# Tuning a minibinder for a DNA methyltransferase

The target is methylated-DNA--protein-cysteine methyltransferase from Bacteroidota.

Target sequence: MESLLYTHLETEVGLLEIEASDEALTRVSFLFEDAPQKVSSTPLLEEAKSQFKAYFNSRLQSFDLPMEWSGTDFQKSVWQQLMDIPFGHTTSYGALAARLGDPKTVRAVGSANGKNPLAIIVPCHRVIGSAGQLVGYAGGLHRKKWLLQFEARQLSGQMSIF

Starting binder: SFYNLSLEEQEKIIAEIIRKYMGKILSGGEKLSEEAADFYFEKFTEAGFFPQVVDKVLEELINR

Here is the predicted structure of the unmutated complex.
């Protein structure tokens, strides 16, 4: 029997709620109000918190956690393409639509990007406008900007040499 | 402020703004074409609106 369990993590971008079954993460979202779900401690939820802490401490650049996505096949194809955007890099809705085989699907790609169930782990914050402009993000543009700047700074620091 | 509201409340406000704006543009109950929807999708998302909300409202206008 599958039940959904929850934990929370305070981060530089606010409070995250992490939702999981016994086997996989199902949702990561920002909490904007103090009405969190009842907290549980499971090996999976503790591992997820550990990886988020490592991410925010610049020790992890990609997550290795089991996930189960709920959505249409098209939405899942978009989220899978998001997983391929490297830490500190960005792409556009247009580039994503083209990689999915139809450059005319930009609006549908943008919609699927906004419905991403797993904030940060599935890196929808790495999608920007075709001219380099920030576009809307469910966590708000200030969180999106922070995440992008944070990731870029880590890459610049890694490339710093004598 | 707007970002202190719940996500659901934020989405409702965004949707209402888009509906009001598009209502002024679409006179006489005109359907929104797919090409016009793509144009307004870009404009609204560049303004910082959530893409899933923008798409939802524009789809409503295409299909009315």
């Amino acid at each position: 029997m599958e039940s959904l369990l929850y934990t929370h993590l305070e981060t530089e971008v606010g409070l995250l709620e992490i939702e999981a079954s016994d086997e996989a993460l199902t949702r990561v979202s920002f909490l904007f109000e103090d009405a969190p779900q009842k907290v549980s401690s499971t090996p999976l939820l503790e591992e997820a918190k550990s990886q988020f802490k490592a991410y925010f401490n610049s020790r992890l650049q990609s997550f290795d956690l089991p996930m189960e996505w709920s959505g249409t096949d098209f939405q899942k194809s978009v989220w899978q393409q998001l997983m391929d955007i490297p830490f500190g890099h960005t792409t556009s809705y247009g580039a994503l639509a083209a990689r999915l085989g139809d450059p005319k699907t930009v609006r549908a790609v943008g919609s699927a990007n906004g419905k991403n169930p797993l904030a940060i782990i599935v890196p929808c914050h790495r999608v920007i406008g075709s001219a380099g402009q920030l576009v809307g993000y469910a966590g708000g543009l200030h969180r999106k900007k922070w995440l992008l700047q944070f990731e870029a700074r880590q890459l610049s620091g890694q490339m710093s040499i004598f | 402020s707007f970002y202190n509201l719940s996500l659901e409340e934020q989405e409702k406000i965004i949707a209402e703004i888009i509906r009001k704006y598009m209502g002024k543009i679409l006179s006489g109950g005109e359907k929104l074409s797919e090409e016009a929807a793509d144009f307004y999708f870009e404009k609204f998302t560049e303004a910082g609106f959530f893409p899933q909300v923008v798409d939802k409202v524009l789809e409503e206008l295409i299909n009315r």

Every structure and outcome described here comes from a computer prediction, and none is measured.

## 1. What does E46S do in the binder's second helix?

The variant ranks higher than the starting design. E46 both hydrogen-bonds to the target's Q133 and rests against it, while serine keeps only the bond. The binder's E42 also gains a hydrogen bond to the target's S130, so a smaller side chain may let this stretch settle better. This design becomes the reference, the one that further swaps build on and are compared with.

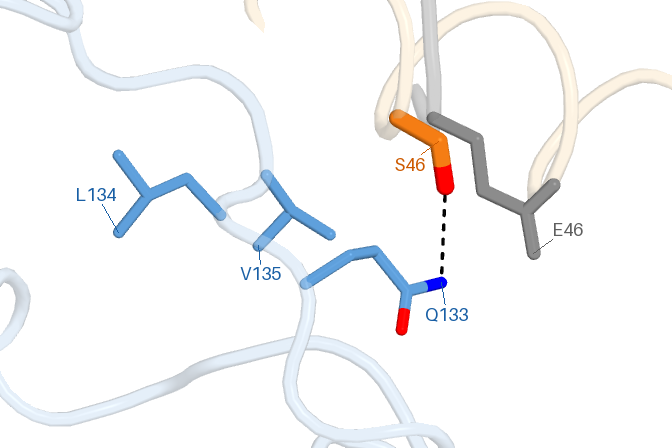
E46S near the target's Q133, L134 and V135, with the old side chain gray, the new one orange and target residues blue. Each close-up shows one of several predicted models, with close polar atoms joined by dashes; the discussion ignores those that don't recur across predictions.

## 2. How does F41W/F49Q fare, in the second helix and the following loop?

Predicted binding is much weaker, and the binder has no reliable placement. In the reference, F41 lies against the target's Y93, R107 and G110, while F49 only grazes G136. Tryptophan might crowd that site, or glutamine might unsettle the loop, but this trial cannot separate the two.

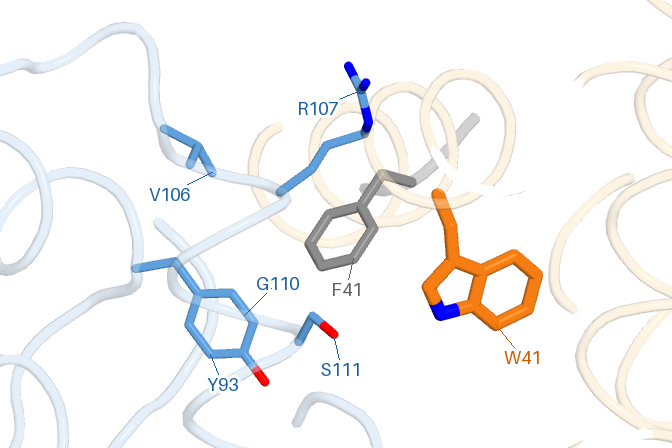
F41W overlaid on the reference pose, near the target's Y93, R107 and G110.

## 3. What follows from T45S in the second helix?

The design ranks lower. Like threonine, serine touches the target's V135 and forms a backbone-to-backbone hydrogen bond with G136. Elsewhere, the binder's N4 gains contact with the target's E33, but the binder's E42 loses its bond to S130. Threonine's methyl group may help position this part of the helix.

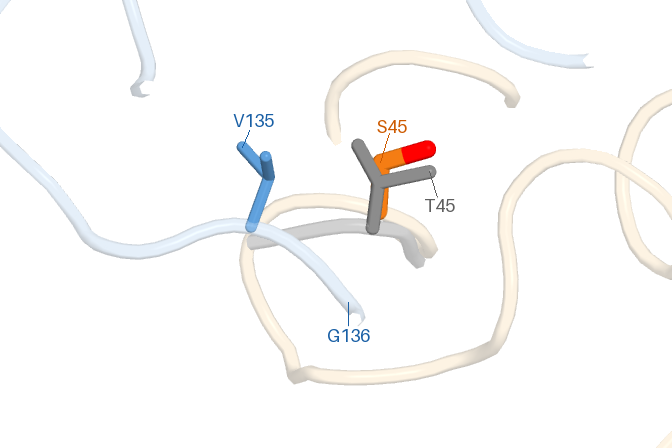
T45S beside the target's V135 and G136.

## 4. What does the loop swap F49Q do alone?

The predicted effect is strongly negative, again leaving the binding position uncertain. This swap is thus enough for a loss like that in trial 2, and F41W remains unjudged. F49's faint contact with the target's G136 hardly explains it. Perhaps the ring supports the binder's own fold.

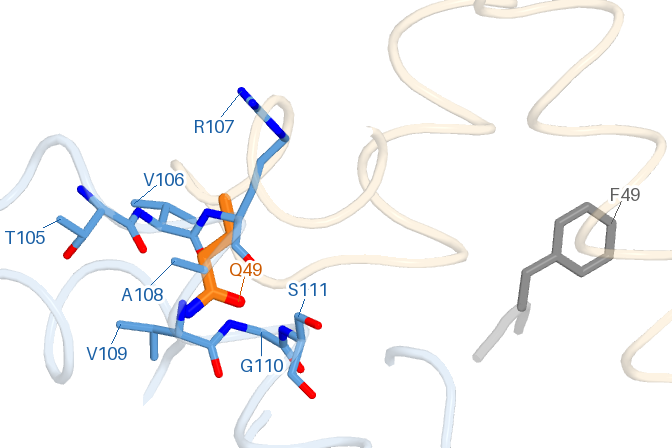
F49Q overlaid on the reference pose, with the target's T105 through S111.

## 5. How about T45I/P51Y, in the second and third helices?

This variant is expected to be a much weaker binder, with no dependable pose. Isoleucine removes a hydroxyl beside the target's V135 and G136. Tyrosine replaces a compact proline nestled against the target's Y93, G110 and G136, where a large ring may not fit. Either swap could be responsible.

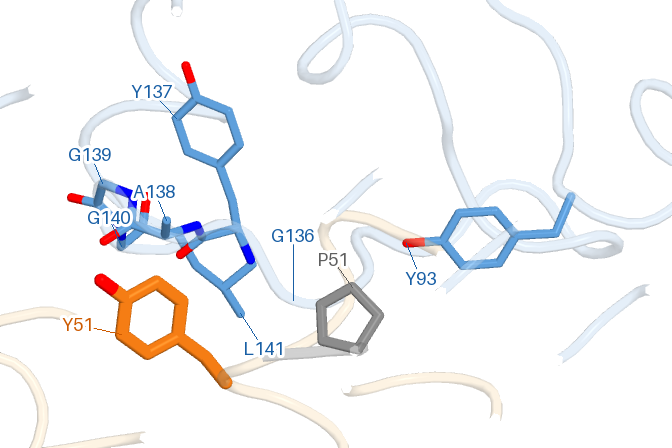
P51Y overlaid on the reference pose, near the target's Y93 and G136 through L141.

## 6. Where does N4V/E42H leave the design?

It ranks far lower, and the complex cannot be placed with confidence. N4, in the binder's opening loop, has no lasting target contact in the reference. E42, in the second helix, hydrogen-bonds to the target's S130 and Q133. Histidine may be unable to reproduce those bonds, though valine could also contribute.

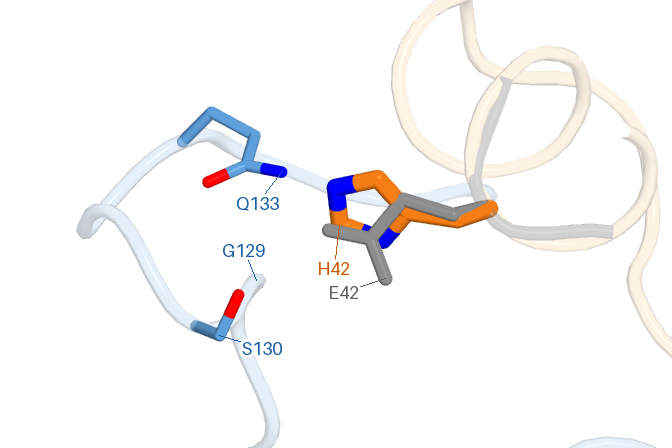
E42H overlaid on the reference pose, near the target's G129, S130 and Q133.

## 7. What happens with G48Q/F50W, between the second and third helices?

Predicted binding is far weaker, with no trustworthy arrangement of the two proteins. In the reference, G48 brushes the target's G136, Y137 and L141, and F50 leans on Y137 and A138. Both swaps add bulk, and glycine permits turns that glutamine makes less easily, so crowding and loop strain are both plausible.

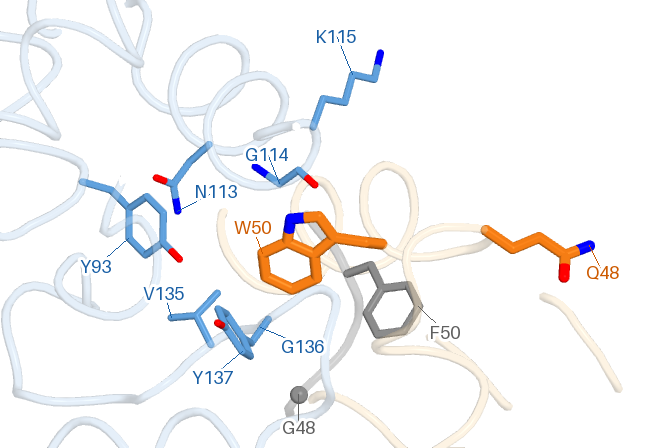
G48Q/F50W with target residues including Y93, V135, G136 and Y137.

## 8. What is the effect of Y3E in the opening loop?

The ranking is essentially unchanged. Tyrosine rests on the target's G140, whereas glutamate hydrogen-bonds to H142. The binder's E42 also loses its bond to the target's S130. These changes may offset one another, and the reference still carries only E46S.

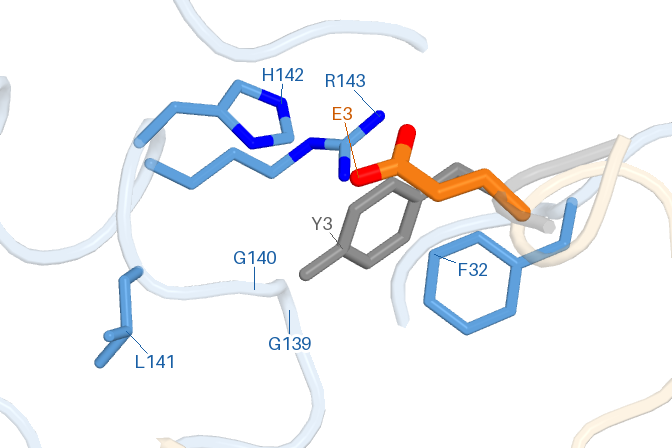
Y3E near the target's F32, G140 and H142.

## 9. What comes of A47L/I62D, in the second and third helices?

The predicted effect is negative. Neither alanine nor leucine at position 47 holds a target contact, and aspartate at 62 loses only isoleucine's light touch on the target's R107. The contacts explain little, so the cost may lie in the binder's internal packing or helix stability.

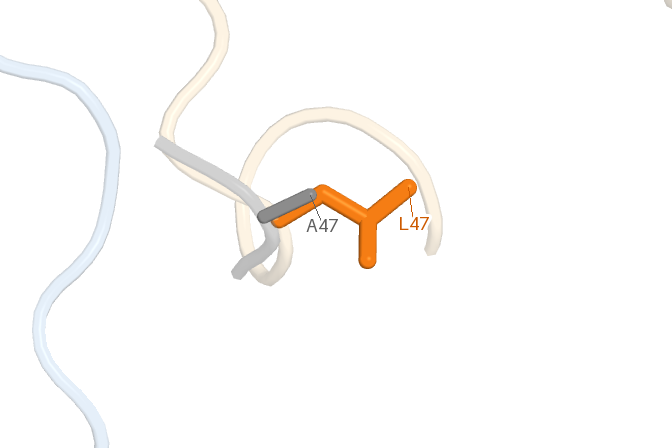
A47L, with no target residue close enough to be drawn.

## 10. How does L5W/E34F perform, in the opening loop and second helix?

A much weaker binder is expected, and its position on the target is unresolved. In the reference, L5 just reaches the target's F32, while E34 forms a salt bridge with R107. Phenylalanine cannot supply that charge pairing, which is a plausible cause, although the bulky tryptophan may share the blame.

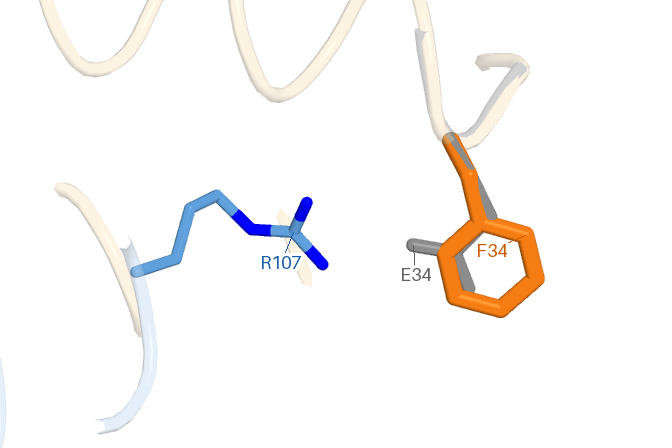
E34F overlaid on the reference pose, beside the target's R107.

## 11. What if Y3E is joined by D55E in the third helix?

Y3E/D55E ranks much higher and becomes the reference. E3 now only skims the target's F32 and H142, in place of tyrosine's contact with G140. E55, like the aspartate before it, sits against the target's R107 and S111 and forms a salt bridge with R107.

Since Y3E alone is neutral, D55E probably drives the gain. Its partners are unchanged, but the longer glutamate may meet the arginine at a better angle, and it generally suits a helix better.

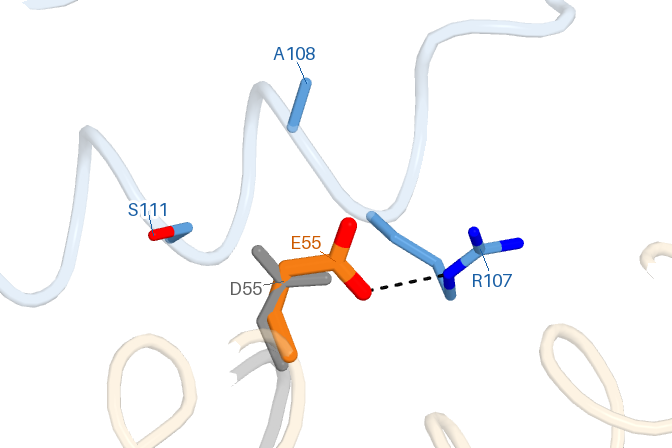
D55E beside the target's R107, A108 and S111.

## 12. What does Q52H/E55Q do in the third helix?

Predicted binding is much weaker. Histidine keeps glutamine's contacts with the target's S111, G114 and K115 and adds a hydrogen bond to the G114 backbone. Q55 still touches the target's R107 and S111, but a hydrogen bond replaces the salt bridge. The lost charge is the likelier cause, though the swaps are not separated here.

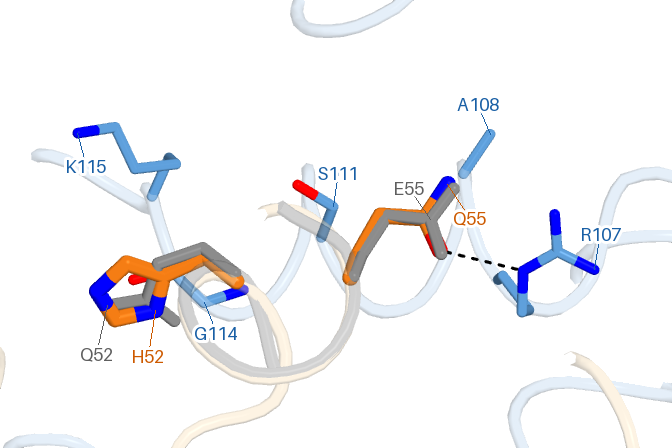
Q52H/E55Q with the target's R107, S111, G114 and K115.

## 13. And E55L, in the same helix?

The design ranks far lower and has no convincing pose. Leucine can form neither a salt bridge nor a side-chain hydrogen bond with the target's R107. Alongside trial 12, this single swap suggests that position 55 needs a negative charge.

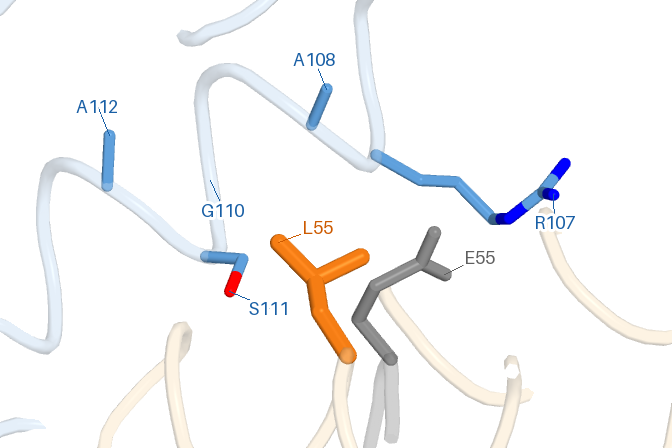
E55L overlaid on the reference pose, near the target's R107, G110 and S111.

## 14. How does E9K/Q52H turn out, in the first and third helices?

The variant is expected to be a stronger binder, and it becomes the reference. E9 has no stable target contact, but K9 forms a salt bridge with the target's E33. The binder's N4 and S6 also gain backbone-mediated hydrogen bonds to E33, with S6 resting against it, while T45 loses contact with the target's V135.

H52 again keeps the target's S111, G114 and K115 as partners and adds the G114 backbone bond. Neither swap can take sole credit, but histidine's presence here points further toward E55Q as the problem in trial 12.

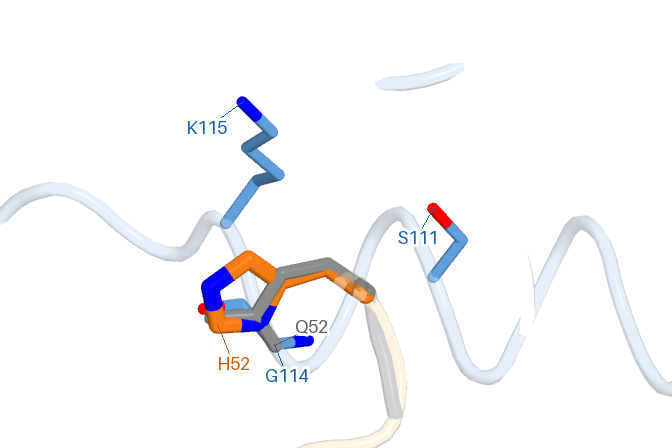
Q52H beside the target's S111, G114 and K115.

## 15. What results from I17T/F49Q, in the first helix and the loop after the second?

The predicted effect is negative. Position 17 has no regular target contact before or after, and Q49 grazes the target's G136 just as F49 does. The contacts offer no explanation, but both swaps make hydrophobic residues polar and could loosen the binder's core.

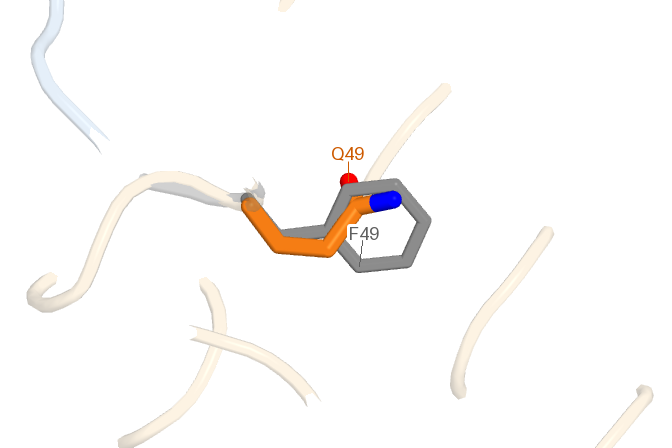
F49Q, with no target residue near enough to be shown.

## 16. What does F49Q do alone in the current reference?

It ranks far lower, although the marginal contact with the target's G136 survives. This agrees with trial 4 and fits a structural role for phenylalanine. The contacts do not reveal why the loss is milder with I17T present.

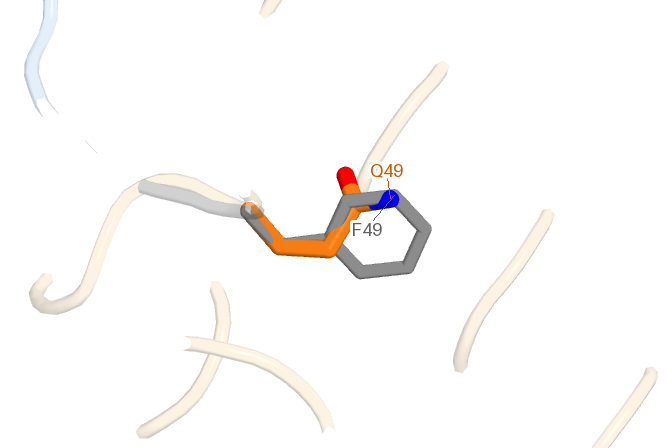
F49Q, without any target residue in drawing range.

## 17. What about K56E in the third helix?

Predicted binding stays about the same. Neither lysine nor glutamate engages the target consistently, which may be why reversing the charge matters so little. The swap is not kept.

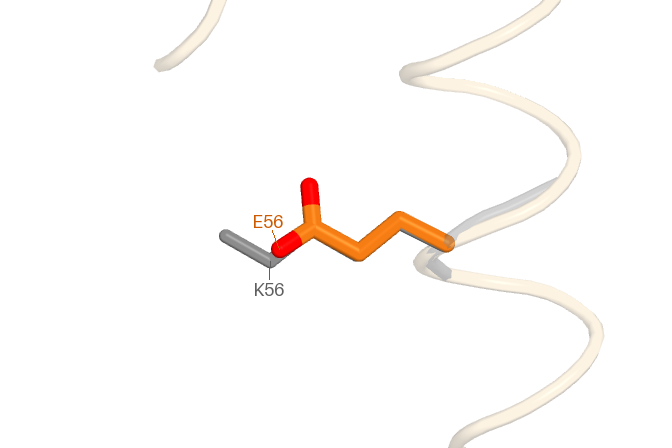
K56E, with no target residue close enough to appear.

## What does this target want from a binder?

The best design comes from trial 14 and carries Y3E/E9K/E46S/Q52H/D55E. It ranks far higher than the start, and its interface is predicted with confidence.

Final binder: SFENLSLEKQEKIIAEIIRKYMGKILSGGEKLSEEAADFYFEKFTSAGFFPHVVEKVLEELINR

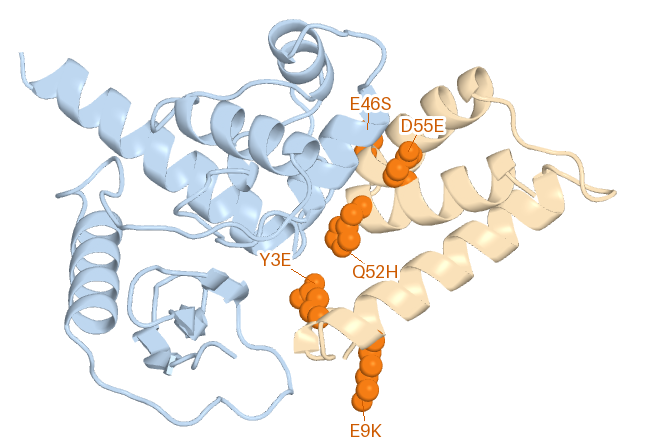
The final complex, with the target pale blue, the binder pale orange and side chains that differ from the start as orange spheres.

The predictions favor negative charge around the target's R107, supplied by the binder's E34, D38, E55 and E59. The evidence is clearest at 55, where glutamate appears best and both designs with an uncharged residue rank far lower.

The binder's F41 and P51 cover the target's Y93 and G110, F50 meets Y137 and A138, and L7 meets F32 and A138. These nonpolar residues seem worth keeping, though larger rings at 41, 50 and 51 are tested only alongside other swaps.

Along the target's loop from Q133 to G136, the predictions favor small polar binder residues: threonine at 45 and serine at 46. They also favor K9, facing the target's E33, together with H52, bonded to the target's G114 backbone.

The changes to avoid most are removing the charge at binder position 55 and replacing F49 with glutamine, which is predicted to weaken binding even though that residue scarcely meets the target.